# Tuning an antibody against Brugia malayi cystatin cpi-2

Target, cystatin cpi-2: LIHRREIPHMESKGQMQRGQVLLGGWQERSPEDNEILELLPSVLTKVNQQSNDEYHLMPIKLLNVSSQVVAGVKYKMEVQVARSECKKSASEQVNLKTCKKLEGHPDQVMTLEVWEKPWEDFLQVNILETKVLSSV

Starting Fv, with heavy (HC) and light (LC) chains each numbered sequentially: VH: EVQLVQSGAEVKKPGASVKVSCKASGYTFILYNIHWVRQAPGQGLEWIGGIYIFLGKTIYRRKFQGRVTMTADTSTSTVYMELSSLRSEDTAVYYCARSRFYSFEYWGQGTLVTVSS VL: DVQVTQSPSSLSASVGDRVTITCRSSQSVLNDNGDYTLSWYLHKPGKAPQLLIYEASNRASGVPDRFSGSGSGTDFTLTISSLQPEDFATYYCMQYDPGTQTFGQGTKVEIK

A model of the two together, with the target as the first chain:
Amino acid sequence: LIHRREIPHMESKGQMQRGQVLLGGWQERSPEDNEILELLPSVLTKVNQQSNDEYHLMPIKLLNVSSQVVAGVKYKMEVQVARSECKKSASEQVNLKTCKKLEGHPDQVMTLEVWEKPWEDFLQVNILETKVLSSV
Amino acid sequence: EVQLVQSGAEVKKPGASVKVSCKASGYTFILYNIHWVRQAPGQGLEWIGGIYIFLGKTIYRRKFQGRVTMTADTSTSTVYMELSSLRSEDTAVYYCARSRFYSFEYWGQGTLVTVSS
Amino acid sequence: DVQVTQSPSSLSASVGDRVTITCRSSQSVLNDNGDYTLSWYLHKPGKAPQLLIYEASNRASGVPDRFSGSGSGTDFTLTISSLQPEDFATYYCMQYDPGTQTFGQGTKVEIK
Repeated sequence: LIHRREIPHMESKGQMQRGQVLLGGWQERSPEDNEILELLPSVLTKVNQQSNDEYHLMPIKLLNVSSQVVAGVKYKMEVQVARSECKKSASEQVNLKTCKKLEGHPDQVMTLEVWEKPWEDFLQVNILETKVLSSV
Repeated sequence: EVQLVQSGAEVKKPGASVKVSCKASGYTFILYNIHWVRQAPGQGLEWIGGIYIFLGKTIYRRKFQGRVTMTADTSTSTVYMELSSLRSEDTAVYYCARSRFYSFEYWGQGTLVTVSS
Repeated sequence: DVQVTQSPSSLSASVGDRVTITCRSSQSVLNDNGDYTLSWYLHKPGKAPQLLIYEASNRASGVPDRFSGSGSGTDFTLTISSLQPEDFATYYCMQYDPGTQTFGQGTKVEIK
């Protein structure tokens, strides 16, 4: 079991903590987990809403992901993304899986913090870091 | 793997009540809402209501208000829908479904409820 | 309450055809969070409904890429780019509004 519950009725003590057990407090997840892969399009939608790029960024590969059960679930993800040929001004709706990669631009790796509260359809995405891959 | 497993078919007389169960597995039960949808013979899909387990709230379509009750048992990860004052038009297949992303991504196998008139 | 209307109510098509089904909601499906709250489902007799498209355009896990969703505002489209024999089914759109979930009346697709 990779989950730790943060729900008040669960007895895991107000001191959630003895130092070693709480290192990071996060659990590694498989990048191939369907629950996470289904989250990724919504995450990229939020990334693109925050971006000023002329083109939608599309996911290339989910490199790693960890999660923490709190009030909801927090994820920390590294996602390899690329500019796509899909312009933000061209369509109101974009299925990123049908967009072709825009050639001539290096891929990027984004480190994201994602907070999901499914019971209220809440999704928040913070871009923590962006690295441009040197060899494209 | 996310699974929703429903209780078996029921045959009821008009005026009785039916209680259908939906046992969830493969995910953190209280974080996700469960909705109930039915399909009567020859009809489309009809949303009945939902239970917001984390919040301890229920919301029912107006047409069912007063006849439907949804509850959850977190110790068994099971949701129940009870429909009272049954009529022949309540004959339908009843589905539970887990919501995420404003949609119903996982469904139970369905429970046929037949109300003999 | 939100009204959701599908068109057409039924259609016949051949394997390989491009099929388009439309869904119109009485109110905008783009909510205050910038999320589209419209989804598409496939339903075959004797089976549970299956989610095809969520948030208007996102394909659900395991759904073939011949299925796509598009649209804006109140008008949305499900497209099947090359109809296959297994695509015989009834298709529903659904508008998710806090406190009320509304299905369209369904579109029956018959394959020859």

All structures and binding effects here are computed predictions, not measurements.

## HC Arg100His

HC Arg100 forms salt bridges with target Glu35 and Glu116 and hydrogen-bonds to the Glu35 backbone. What happens with histidine?

Result: The predicted effect is strongly negative, and the mutant cannot be placed reliably. Shorter and mostly uncharged, histidine probably cannot bridge these acids.

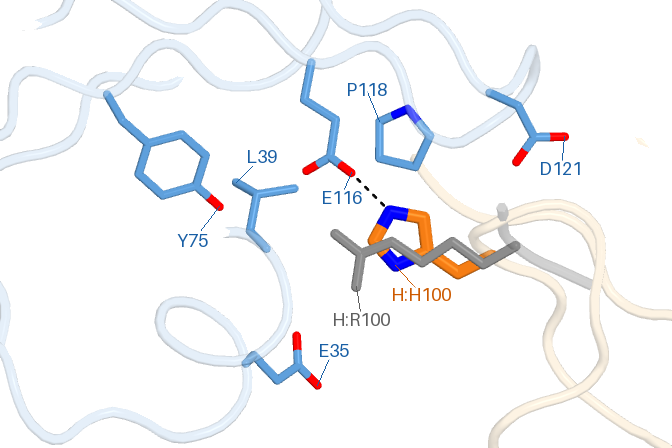
HC Arg100His (old side chain gray, new orange) near target Glu35, Leu39 and Glu116 (blue). In every panel, a dashed line is a polar contact in that particular model; the discussion ignores those that don't recur across predictions.

## HC Thr28Ile, Tyr32Phe, Phe101Leu and Glu105His

HC Thr28 lacks a steady partner, HC Tyr32 touches target Pro118, HC Phe101 meets target Glu38 and Leu39, and HC Glu105 lies near target Glu35 and Glu38. What if all four change?

Result: A strongly positive predicted effect makes this the parent sequence. HC Ile28 reaches target Val69, HC Phe32 keeps Pro118, HC Leu101 keeps Leu39, and HC His105 rests against Glu38, which HC Arg100 now also bridges. Relieving charge repulsion plausibly helps, though no swap is isolated.

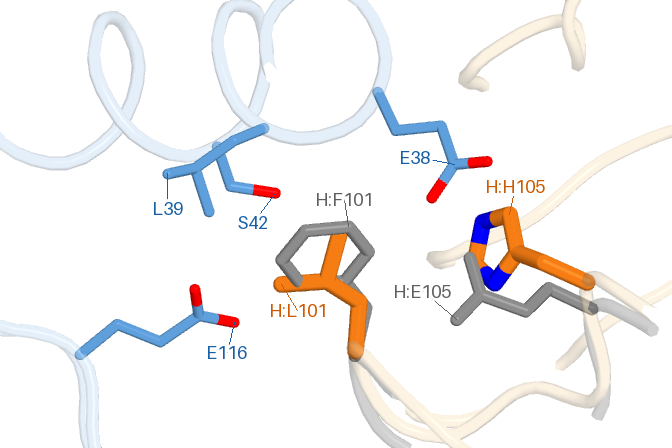
HC Phe101Leu and Glu105His with target Glu38 and Leu39.

## HC Asn33Met, His105Tyr, Tyr106Lys and LC Tyr36Thr

HC Asn33 hydrogen-bonds to the target's Trp119 backbone, HC His105 and Tyr106 contact target Glu38, and LC Tyr36 touches target Gln93. How does replacing them play out?

Result: The predicted effect is strongly negative. The binder shifts, HC Met33 lacks the backbone bond, HC Tyr105 turns to target Glu35, and HC Lys106 and LC Thr36 only graze the target. Lost bonds to target Trp119 and Glu38 may share the blame.

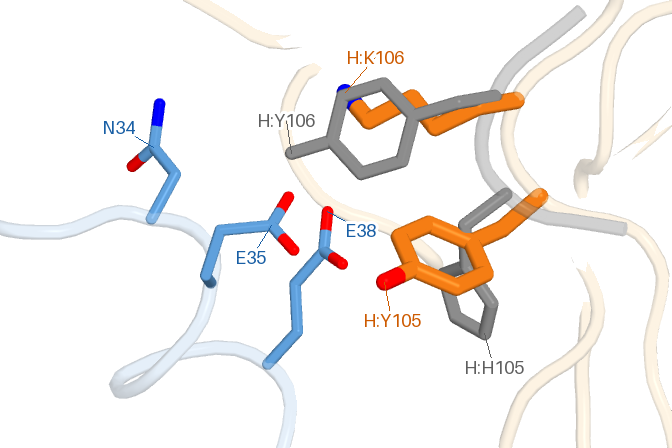
HC His105Tyr and Tyr106Lys with target Asn34, Glu35 and Glu38.

## HC Leu31Val and LC Ser57Gln

HC Leu31 touches target Gly72, Pro118 and Trp119, while LC Ser57 meets target Asn95. What follows from shortening one and lengthening the other?

Result: The predicted effect is neutral, so the parent sequence stays. LC Gln57 adds hydrogen bonds to target Gln93 and Val94, perhaps offsetting those lost at the target's Trp119 backbone.

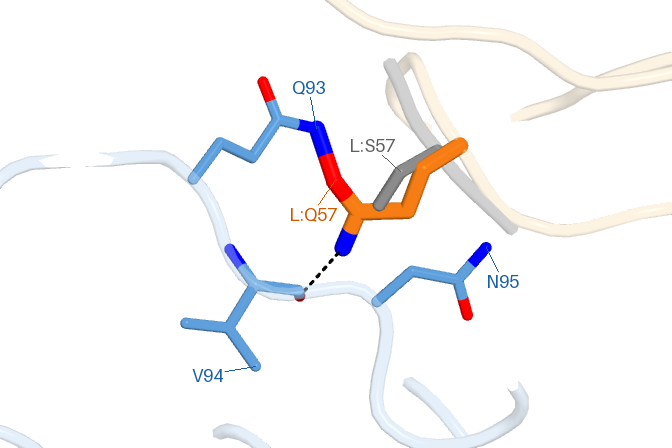
LC Ser57Gln with target Gln93, Val94 and Asn95.

## HC His105Lys and LC Asn33Trp

HC His105 lies against target Glu38, and the LC Asn33 backbone bonds to target Lys46. How do lysine and tryptophan fare?

Result: This mutant's predicted effect is negative. LC Trp33 keeps the backbone bond and HC Lys105 gains a salt bridge to Glu38, but the binder shifts and HC Arg100 loses target Glu38 and Leu39.

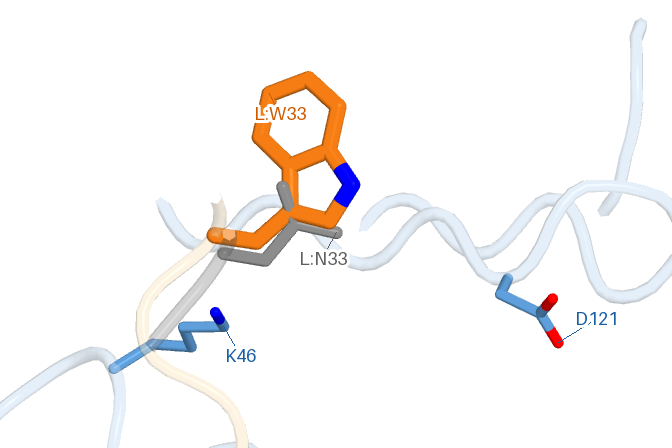
LC Asn33Trp with target Lys46 and Asp121.

## HC Leu55Lys and His105Lys

HC Leu55 rests on target Trp119, and HC His105 on target Glu38. What if both become lysine?

Result: Again the predicted effect is negative. HC Lys55 still touches Trp119, while HC Lys105 pairs with Glu38 and HC Arg100 loses the same contacts as before. The repetition suggests that Lys105 unsettles the arginine.

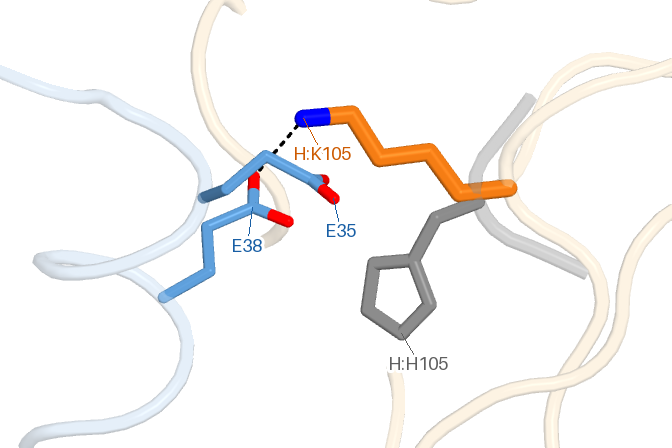
HC His105Lys with target Glu35 and Glu38.

## LC Asp35Glu

LC Asp35 forms a salt bridge with target Lys46. What does a longer acid do?

Result: The predicted effect is negligible. Glutamate preserves the bridge, suggesting room for its extra length.

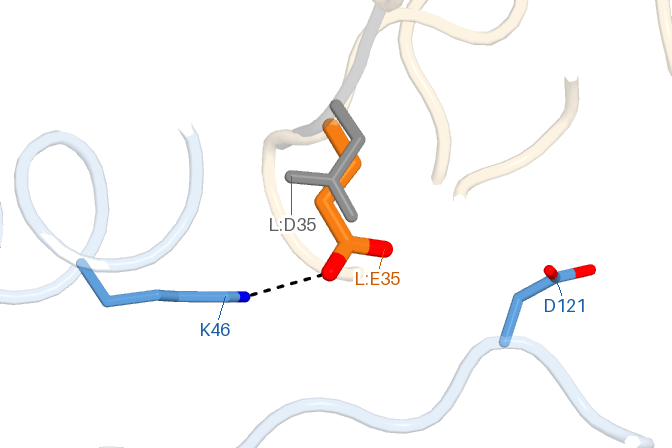
LC Asp35Glu with target Lys46 and Asp121.

## LC Asp35Phe

What if LC Asp35, the partner of target Lys46, becomes an uncharged ring?

Result: Here too the predicted effect is neutral. Phenylalanine lies along the target helix at Ser42, Thr45 and Lys46, so packing may compensate for the missing bridge.

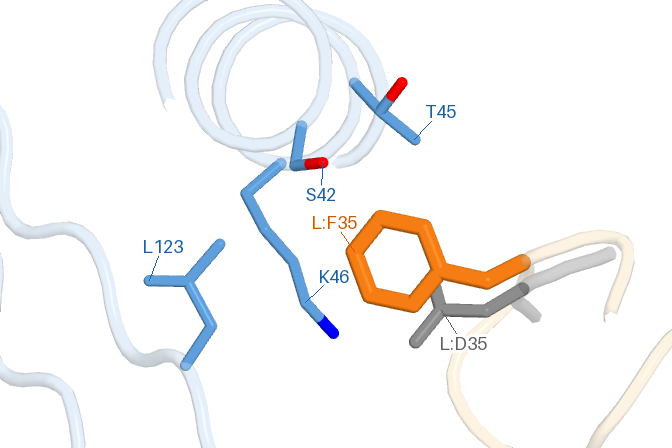
LC Asp35Phe with target Ser42, Thr45 and Lys46.

## HC Asn33Tyr

HC Asn33 touches target Trp119 and bonds to its backbone. How does tyrosine compare?

Result: The predicted effect is strongly negative, with no dependable binding arrangement. The ring may be too bulky for a spot so close to the target backbone.

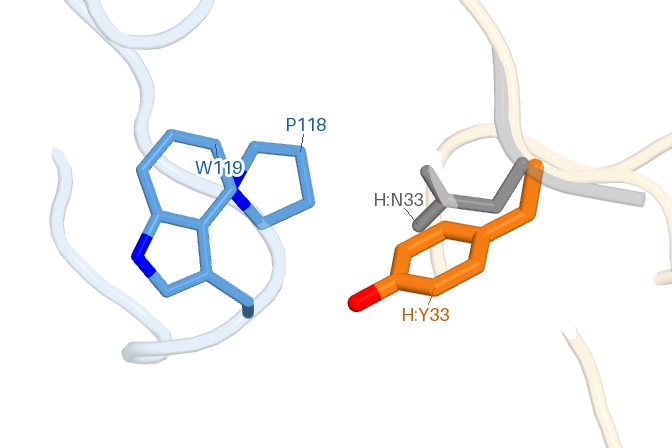
HC Asn33Tyr with target Pro118 and Trp119, the old binder overlaid on the new pose.

## HC His105Phe and LC Asn58Tyr

HC His105 contacts target Glu38, and LC Asn58 target Pro41. What do larger side chains bring?

Result: Their predicted effect is neutral. Both contacts persist, and LC Tyr58 adds a hydrogen bond to target Thr45. HC position 105 apparently accepts another uncharged ring.

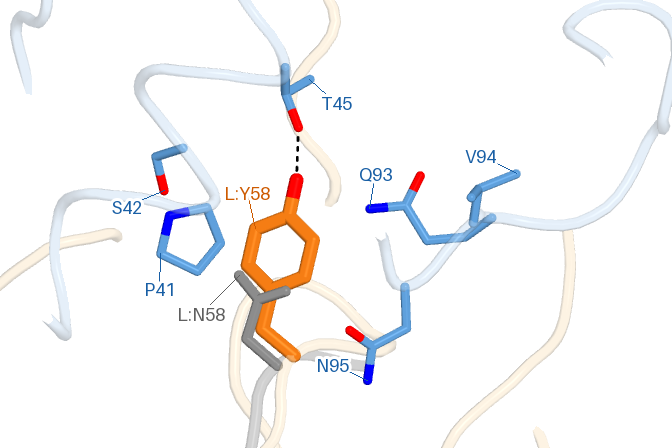
LC Asn58Tyr with target Pro41, Thr45 and Gln93.

## HC Phe54Leu and LC Pro98Asp

HC Phe54 leans on target Trp119, whereas LC Pro98 has no lasting contact. Does swapping them matter?

Result: Little changes, and the predicted effect is neutral. HC Leu54 still meets Trp119, suggesting that a ring is optional, and LC Asp98 finds no partner.

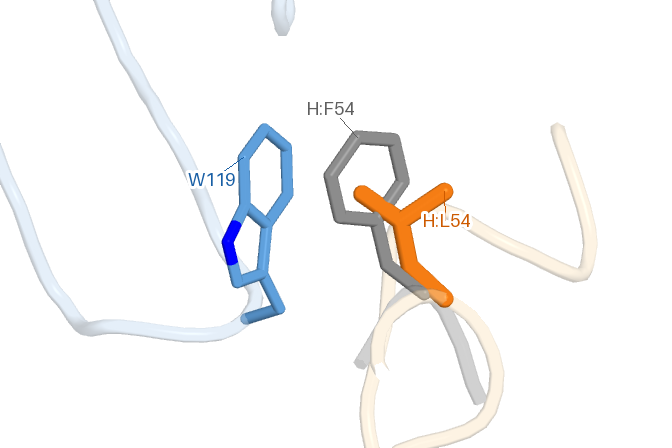
HC Phe54Leu with target Trp119.

## HC Phe32Met and LC Asn33Ser

HC Phe32 touches target Pro118, and LC Asn33 bonds to target Lys46. What happens with methionine and serine?

Result: The predicted effect is neutral. LC Ser33 keeps the bond, which uses its backbone. HC Met32 leaves Pro118, while HC Asn33 moves its bond from target Trp119 to Pro118, possibly compensating.

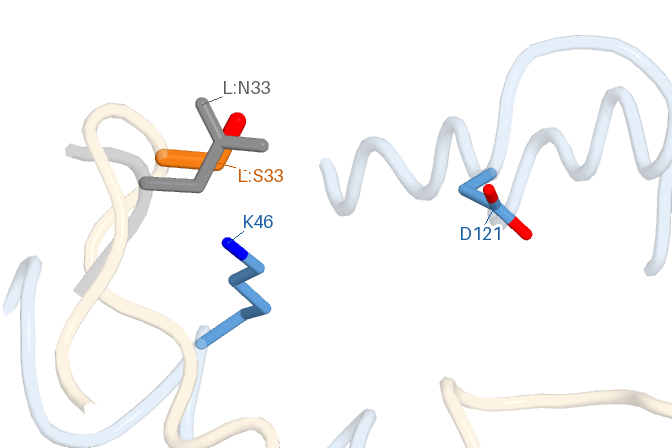
LC Asn33Ser with target Lys46 and Asp121.

## HC Arg98His and LC Tyr36Thr

HC Arg98 forms a salt bridge with target Glu35, and LC Tyr36 sits against target Gln93. How do smaller residues fare?

Result: Together they have a negative predicted effect. LC Thr36 hydrogen-bonds to Gln93, but HC His98 loses steady contact. The missing bridge is a likely cause, though losing tyrosine may contribute.

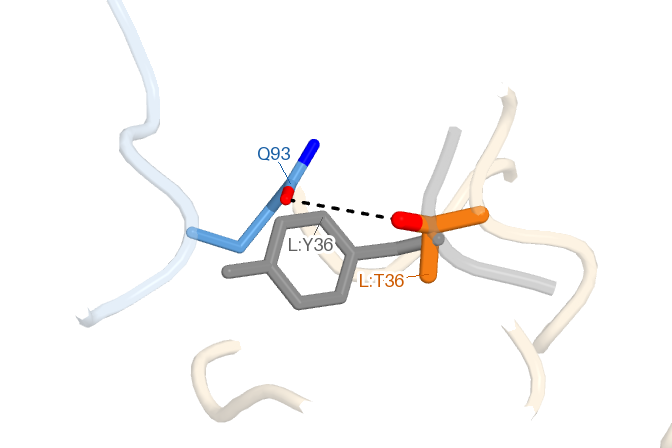
LC Tyr36Thr with target Gln93.

## HC Leu55Asp

What if HC Leu55, beside target Trp119, becomes an acid?

Result: Although the contact disappears and the binder shifts, the predicted effect is neutral. This leucine seems dispensable.

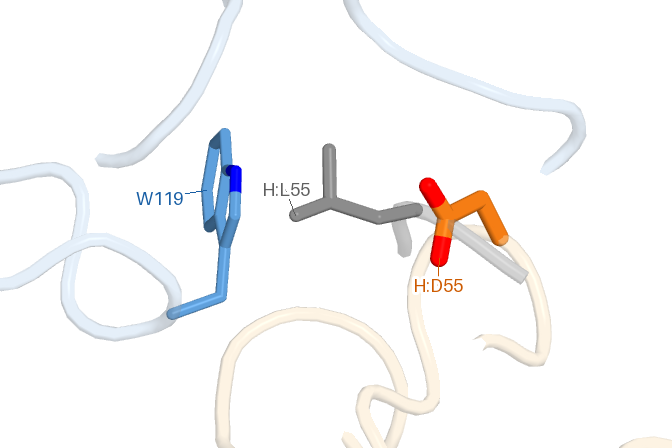
HC Leu55Asp with target Trp119.

## LC Arg59Gln

LC Arg59 only brushes target Asn95 and Lys97. What does removing its charge do?

Result: The predicted effect is slightly positive, and this mutant becomes the parent sequence. The binder shifts, with glutamine just as peripheral. Less repulsion from Lys97 is possible, but no new contact explains the gain.

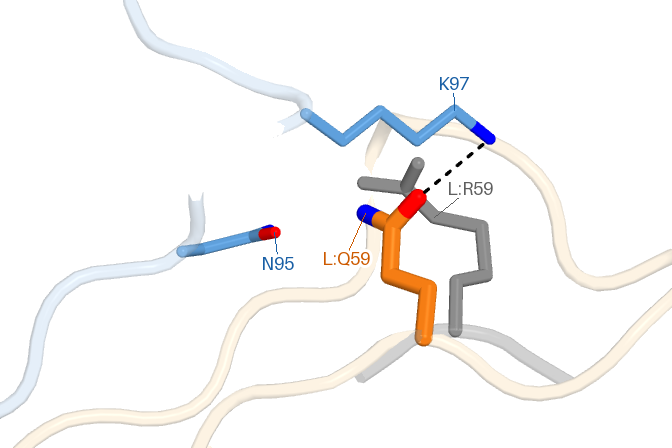
LC Arg59Gln with target Asn95 and Lys97.

## HC Tyr52Lys and Phe54Arg

HC Tyr52 grazes target Trp119, and HC Phe54 lies against it. What if both become positively charged?

Result: With a positive predicted effect, both swaps join the parent sequence. HC Lys52 stays marginal and HC Arg54 rests on Trp119. A cation can attract tryptophan's electron-rich ring, which may explain the gain, but neither swap is tested alone.

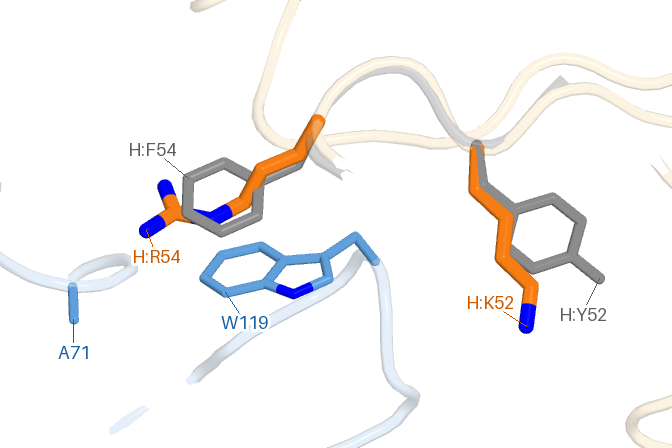
HC Tyr52Lys and Phe54Arg with target Ala71 and Trp119.

## HC Tyr102Asn

HC Tyr102 presses against target Asp121. How does a small amide compare?

Result: The predicted effect is neutral, and the swap is not kept. Asparagine scarcely reaches Asp121, but new contacts, including a bond from HC Arg100 to target Tyr75, may compensate.

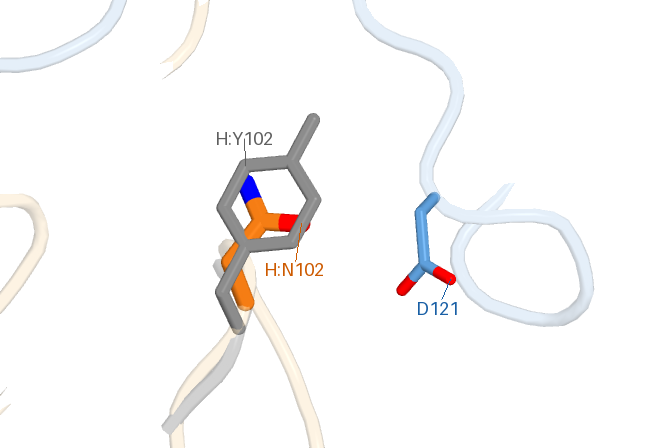
HC Tyr102Asn with target Asp121.

## What the predictions favor

The best design carries HC Thr28Ile, Tyr32Phe, Tyr52Lys, Phe54Arg, Phe101Leu and Glu105His, plus LC Arg59Gln. Relative to the start, their predicted effect is strongly positive.

Final sequence: VH: EVQLVQSGAEVKKPGASVKVSCKASGYIFILFNIHWVRQAPGQGLEWIGGIKIRLGKTIYRRKFQGRVTMTADTSTSTVYMELSSLRSEDTAVYYCARSRLYSFHYWGQGTLVTVSS VL: DVQVTQSPSSLSASVGDRVTITCRSSQSVLNDNGDYTLSWYLHKPGKAPQLLIYEASNQASGVPDRFSGSGSGTDFTLTISSLQPEDFATYYCMQYDPGTQTFGQGTKVEIK

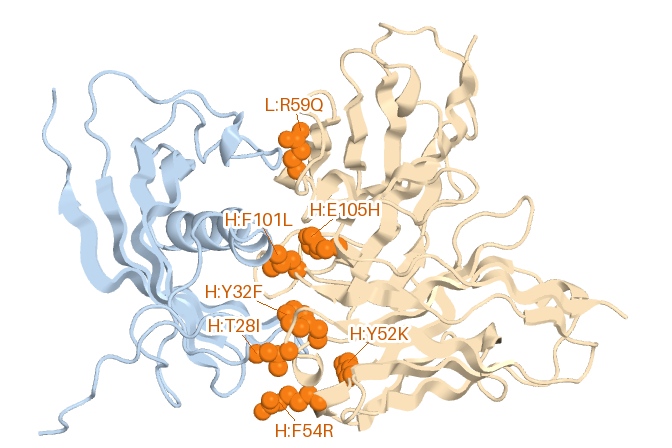
The final complex, with the target pale blue, the binder pale orange and changed side chains as orange spheres.

The predictions favor arginines at HC 98 and 100 facing the target's acidic patch of Glu35, Glu38 and Glu116. Nearby, HC 105 suits histidine or phenylalanine, while hydrophobic side chains at HC 28 and 101 cover target Val69 and Leu39.

Around target Trp119, they favor compact asparagine at HC 33 and the pairing of HC Lys52 with Arg54. HC 55 and 102 and LC 35 appear more forgiving, and glutamine is slightly preferred to arginine at LC 59.

For predicted binding, avoid shortening the HC 98 and 100 arginines, enlarging HC 33, or putting glutamate or lysine at HC 105: even a new salt bridge may not pay if it disturbs its neighbors.